A phenylalanine on one of the target's helices lay at the centre of the site, with tyrosines nearby, a strand on one side and polar helix residues on the other. The target was PRTRC system protein C from Comamonadaceae, possibly a single domain of it, and the binder was a 124-residue nanobody. All structures here were modelled, and each change in binding was a prediction that had not been measured.

Target sequence: MALIAKTISRTFKFNGMTLADPSPEMDMETVKRFYANQYPELLNSVVEGPVTKGTVSTYTFIRAVGAKG

Starting nanobody: QVQLQQSGGGLVQAGGSLRLSCAASGRTSSVNSVGWFRQAPGKEREFVGGINLRTGDTTYADSVRGRFTISRDDAKATVYLQMNSLKPEDTAVYYCATPPQHFEGGELTISIIWGQGTQVTVSS

Numbering runs sequentially along each chain and follows no antibody scheme. In the starting model that phenylalanine, the target's Phe34, was surrounded by the binder's framework Phe37 and by Ala97, Pro99 and Ile112 of CDR3. CDR3 also paired its backbone with the target at Thr18 and Ala20, while CDR1 and CDR2 met the target's Asn37 and Gln38. Each variant was built on the working design, the best found up to that point, and compared with it.

The first variant was E107T, in CDR3. The binder's Glu107 had formed a salt bridge with the target's Lys13 and a hydrogen bond with Thr18. The edit was predicted to be neutral, and the working design stayed as it was. Thr107 held no lasting contact with the target, which suggested that the glutamate's interactions had been worth little, as is common for charge pairs exposed to water.

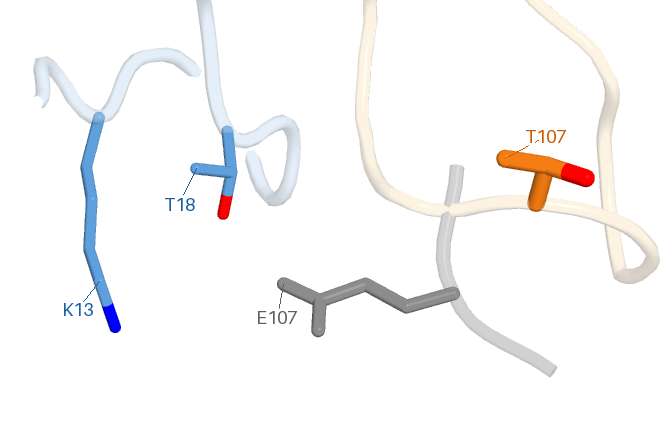
E107T beside the target's Lys13 and Thr18, with the old side chain gray, the new one orange and the target's residues blue. In every panel, a dashed line is a polar contact in that particular model; the description keeps to bonds found in a majority of the models.

S33R changed a CDR1 serine that lay against the target's Asn37 and Gln38 and hydrogen-bonded to the latter. The predicted effect was negative. No reliable binding arrangement emerged, so the arginine's contacts could not be read. A long, charged side chain probably fitted poorly where a small one had sat close to the helix.

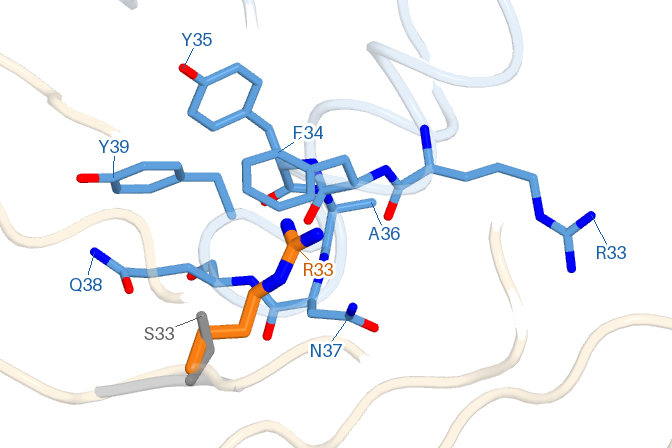
S33R laid onto the earlier pose, with the target's helix from Arg33 through Tyr39.

In CDR2, N52L replaced an asparagine that rested on the target's Asn37 and hydrogen-bonded to its backbone. This variant ranked worse, and its placement on the target was uncertain. Leucine is close to asparagine in size but has no polar side-chain group, so the loss of that hydrogen bond was a likely cause.

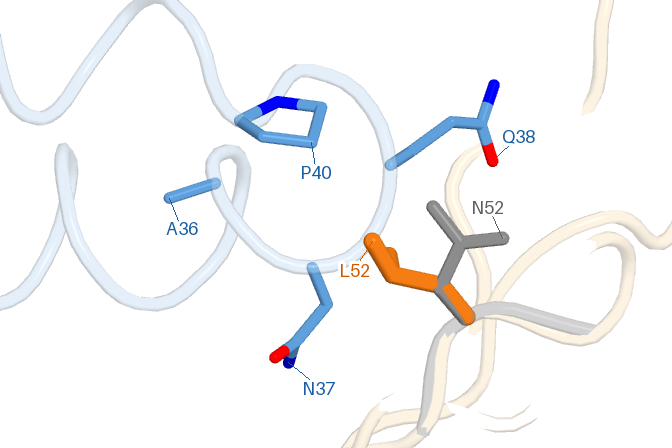
N52L laid onto the earlier pose, near the target's Ala36, Asn37, Gln38 and Pro40.

P99N and I110F were made together in CDR3. Pro99 had lain against the target's Phe34 and Tyr35. Ile110 had nestled among the target's Met17, Leu19, Tyr35 and Tyr39, with its backbone bonded to Thr18 and Ala20. The pair was predicted to impair binding, and the complex could not be modelled with confidence. Asparagine may have been a poor partner for the aromatic rings, or phenylalanine too bulky for its space, but the two effects could not be separated.

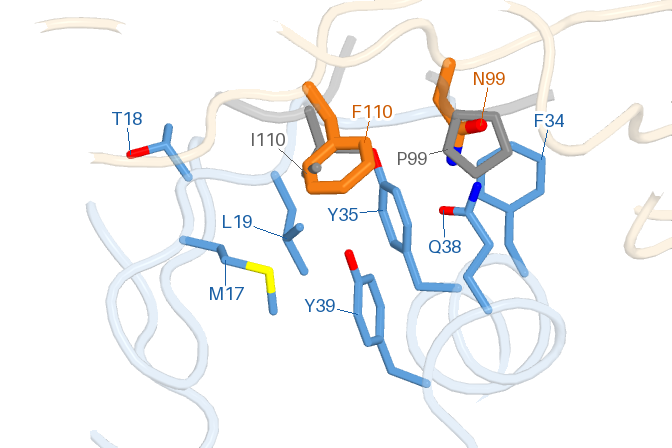
P99N and I110F among the target's Met17, Leu19, Phe34, Tyr35 and Tyr39.

E107F put an aromatic ring in place of the binder glutamate that reached the target's Lys13 and Thr18. It was predicted to be tolerated, with no gain, and was not kept. Like threonine, phenylalanine found no stable partner, so this position seemed to matter little to the interface.

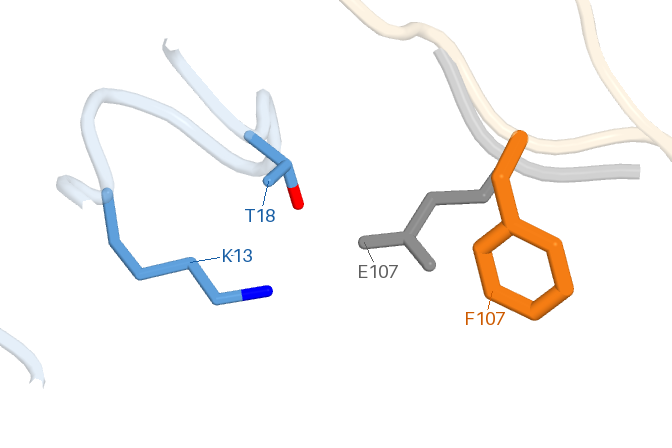
E107F with the target's Lys13 and Thr18.

The next variant combined S33T, at the serine beside the target's Asn37 and Gln38, with E107Q, at the glutamate paired with Lys13. Together they were predicted to be neutral, and the working design was unchanged. Thr33 touched the target's Phe34 and hydrogen-bonded to Asn37, while Gln107 made no persistent contact. The pose shifted: the binder's Asn32 gained a backbone hydrogen bond to the target's Asn37, and its Phe37 reached Pro22 and Ser23, but its Asn52 and Gln101 lost their hydrogen bonds. Gains and losses may have roughly cancelled.

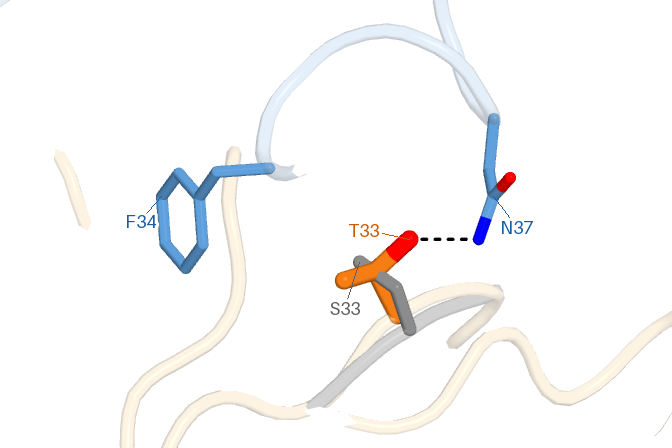
S33T with the target's Phe34 and Asn37, the old binder laid onto the new pose.

N52I returned to the CDR2 asparagine that bonded to the backbone of the target's Asn37. The edit was predicted to be deleterious, and no dependable pose was found. Two differently shaped hydrophobic residues had now fared poorly here, which supported the inference that the position needed a hydrogen-bonding side chain.

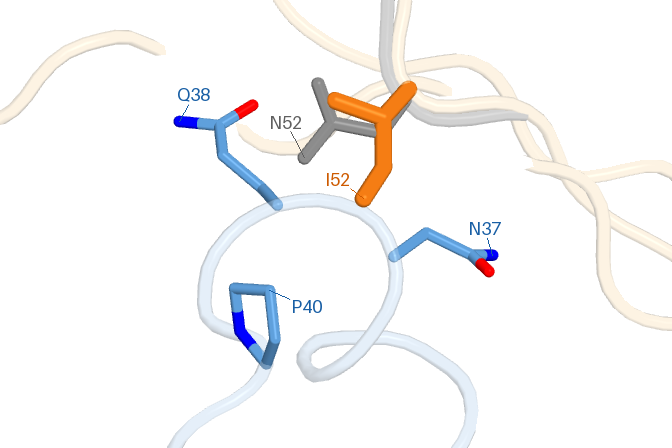
N52I laid onto the earlier pose, near the target's Asn37, Gln38 and Pro40.

T109I and I110V changed neighbouring CDR3 residues. Thr109 had only grazed the target's Thr18, whereas Ile110 sat among Met17, Leu19, Tyr35 and Tyr39. The predicted effect was positive, and both edits entered the working design. Ile109 still only brushed Thr18. Val110 gave up Tyr35 but kept the other side-chain contacts and the backbone bonds to Thr18 and Ala20, and the binder's Gln101 now rested against Tyr39. Both new residues are beta-branched and suit an extended strand, and the smaller valine may have let the loop settle more comfortably. Neither edit was tested alone, so the credit belonged to the pair.

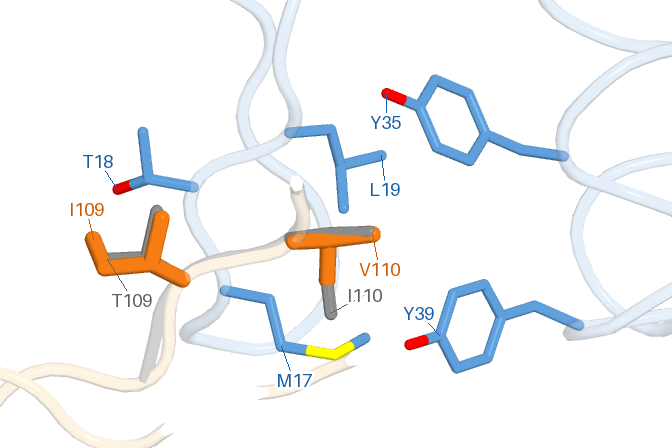
T109I and I110V with the target's Met17, Thr18, Leu19, Tyr35 and Tyr39.

V110Y then altered the new valine, which touched the target's Met17, Leu19 and Tyr39. The variant ranked far worse and gave no trustworthy model of the complex. With the backbone at this position tied to the target's strand, a large ring probably had little room to turn away from its neighbours.

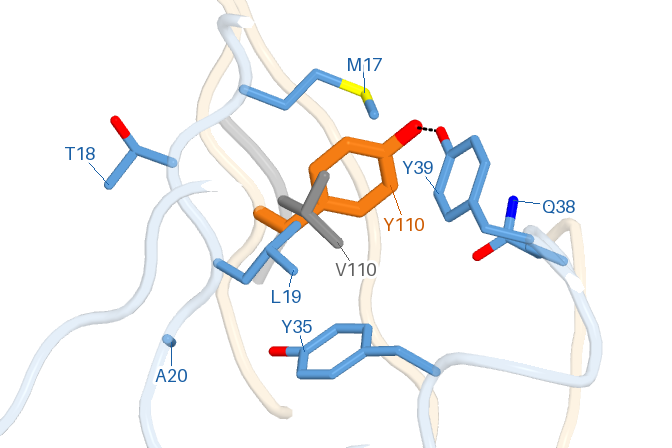
V110Y among the target's Met17, Leu19, Ala20, Tyr35 and Tyr39.

G50R added a side chain to a CDR2 glycine that made only glancing contact with the target's Asn37. This was predicted to be severely damaging, and the binder's position became uncertain. The glycine may have mattered for the space it left: arginine could have crowded the helix and brought a positive charge near the target's Arg33.

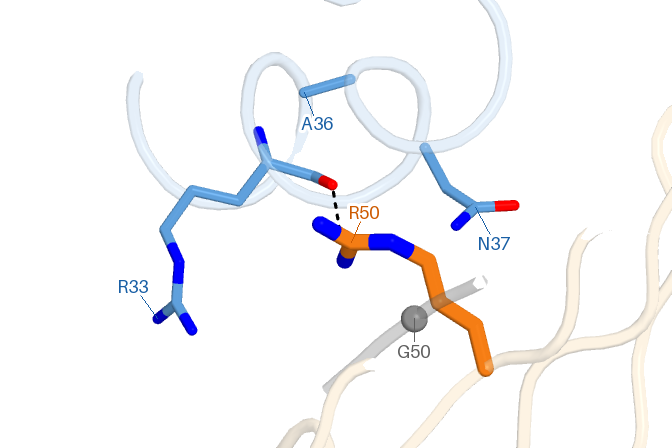
G50R near the target's Arg33, Ala36 and Asn37.

V110E introduced a carboxylate where the binder's valine met the target's Met17, Leu19 and Tyr39. The edit was predicted to impair binding. Glu110 still touched Leu19 and Tyr39 and gained a hydrogen bond to the tyrosine, but it lost Met17 and the backbone bonds to Thr18 and Ala20. The binder's Gln101 also stopped leaning on Tyr39. The new hydrogen bond apparently could not repay the cost of a charge in hydrophobic surroundings and the broken strand pairing.

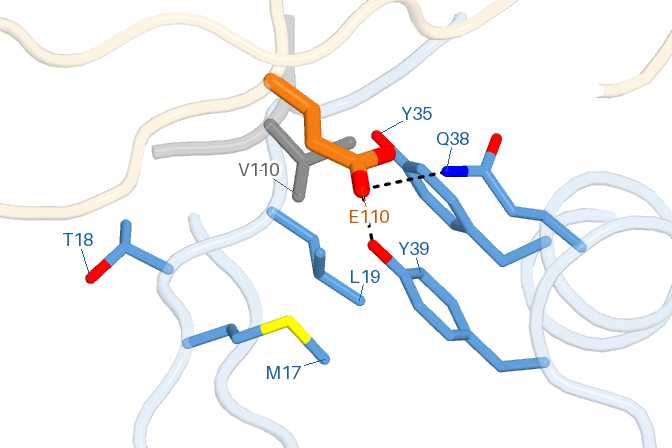
V110E with the target's Met17, Thr18, Leu19, Tyr35 and Tyr39.

In CDR1, V34I enlarged a valine that had only faint contact with the target's Asn37. It was predicted to be neutral and was not carried forward. Ile34 did not engage the target consistently, and elsewhere the binder's Arg65 came near the like-charged Arg33 of the target. The side chain at 34 probably faced mostly into the nanobody itself.

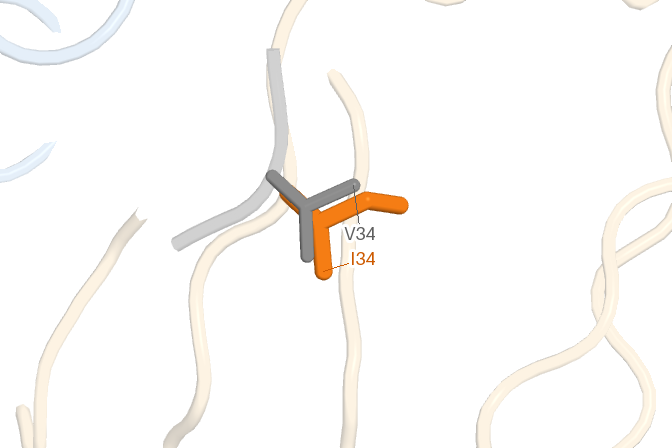
V34I, with no target residue close enough to be drawn.

S33M was paired with Q101Y. The binder's Ser33 had hydrogen-bonded to the target's Gln38 through both side chain and backbone, and Gln101 in CDR3 had both touched and hydrogen-bonded to Tyr39. This combination ranked worse. Met33 lay against the target's Phe34, Asn37 and Gln38 without those bonds, and Tyr101 scarcely reached Tyr39. The binder's Phe37 gained contact with Pro22, but Phe47 lost the target's Arg33, Ala97 lost Phe34, and Pro99 lost a backbone bond to Gln38. Trading polar contacts for bulk seemed to have loosened the fit along the helix, though neither edit could be blamed individually.

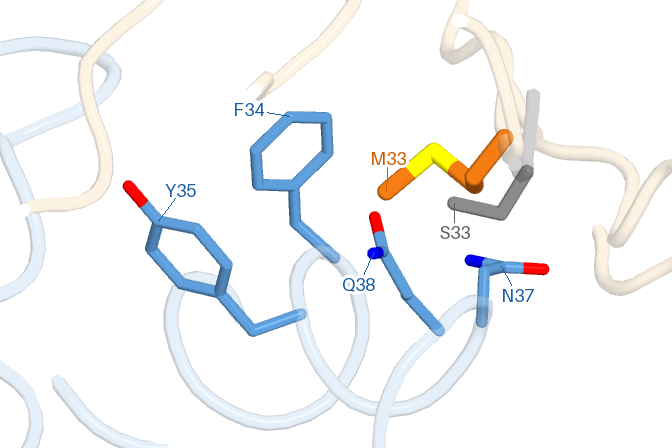
S33M with the target's Phe34, Tyr35, Asn37 and Gln38.

V110W placed the largest side chain at the binder position facing the target's Met17, Leu19 and Tyr39. The predicted effect was strongly negative, and no convincing pose remained. Together with tyrosine, and consistent with the earlier phenylalanine pair, this pointed to a space too tight for aromatic rings.

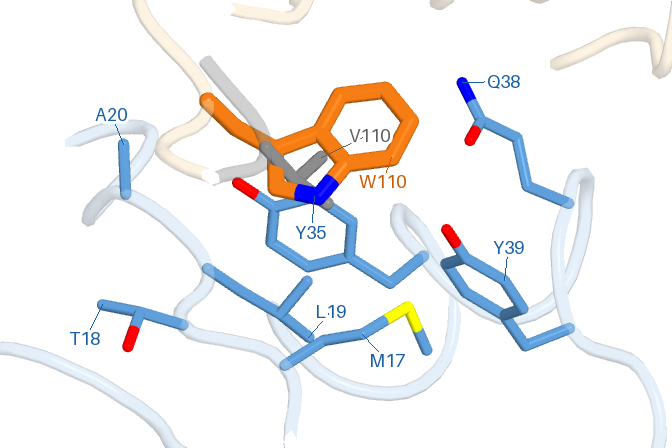
V110W among the target's Met17, Leu19, Ala20, Tyr35 and Tyr39.

P100L changed a CDR3 proline that had no regular contact with the target. The edit was predicted to be beneficial and joined the working design. Leu100 also stayed clear of the target, and the binder's Ile112 lost its contact with Tyr35, so the contacts did not explain the gain. Removing proline's backbone constraint may have eased the shape of the loop.

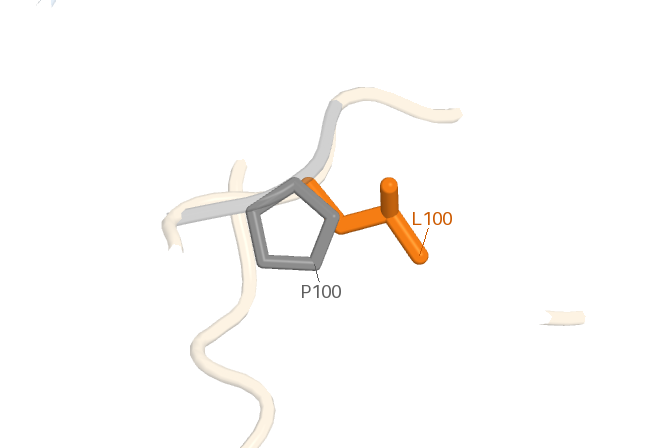
P100L, with no target residue near enough to be shown.

I112L rearranged the branching of a CDR3 side chain that now touched the target's Ala20, Pro22 and Phe34. It was predicted to improve binding and was kept. Leu112 gave up Ala20, held Pro22 and Phe34, and reached Tyr35. In the framework, the binder's Glu44 came against the target's Pro24 and Arg45 hydrogen-bonded to the backbone of Pro22, while Gln101 no longer rested on Tyr39. Leucine branches farther from the backbone than isoleucine, which may have suited the aromatic patch and let the framework approach the target's loop.

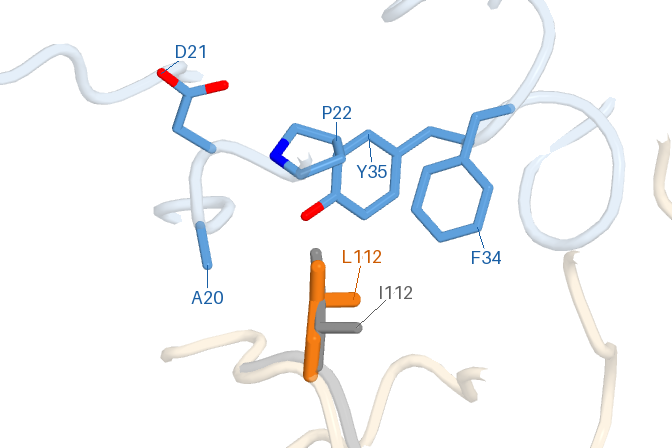
I112L with the target's Ala20, Asp21, Pro22, Phe34 and Tyr35.

The best design overall carried P100L, T109I, I110V and I112L, all in CDR3. It ranked far better than the starting nanobody in predicted binding, and its interface was modelled with confidence.

Final nanobody: QVQLQQSGGGLVQAGGSLRLSCAASGRTSSVNSVGWFRQAPGKEREFVGGINLRTGDTTYADSVRGRFTISRDDAKATVYLQMNSLKPEDTAVYYCATPLQHFEGGELIVSLIWGQGTQVTVSS

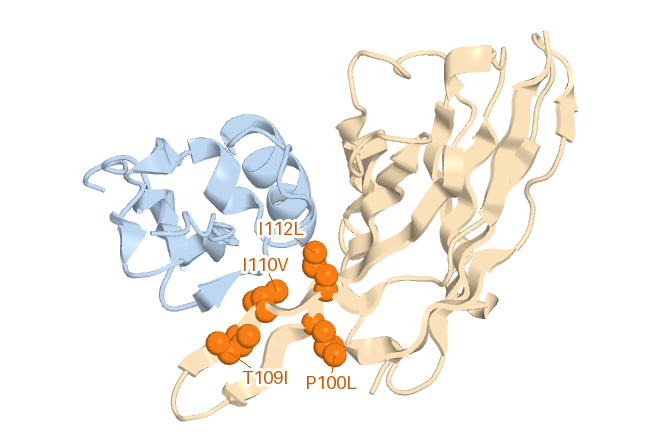
The whole final complex, with the target pale blue, the binder pale orange and the side chains that differ from the start as orange spheres.

The predictions favored a binder that paired its CDR3 backbone with the target's strand and covered the neighbouring aromatic patch with closely fitting hydrophobic residues. The binder's Leu108 and Val110 carried the backbone bonds to Thr18 and Ala20. Position 110 suited a compact aliphatic side chain against Met17 and Leu19, with valine preferred in combination with Ile109. Leucine was favored at 112, joining the binder's Pro99, Phe37 and Phe47 around the target's Phe34. Leucine was also favored over proline at 100, for reasons the contacts left open.

Along the target's Asn37, Gln38 and Tyr39, the predictions favored keeping modest polar residues: serine or possibly threonine at binder position 33, asparagine at 52 and, on less direct evidence, glutamine at 101. Position 107 tolerated varied chemistry despite its starting salt bridge. The changes to avoid were aromatic rings or a negative charge at 110, aliphatic replacements for Asn52, long side chains at 33, and arginine in place of Gly50.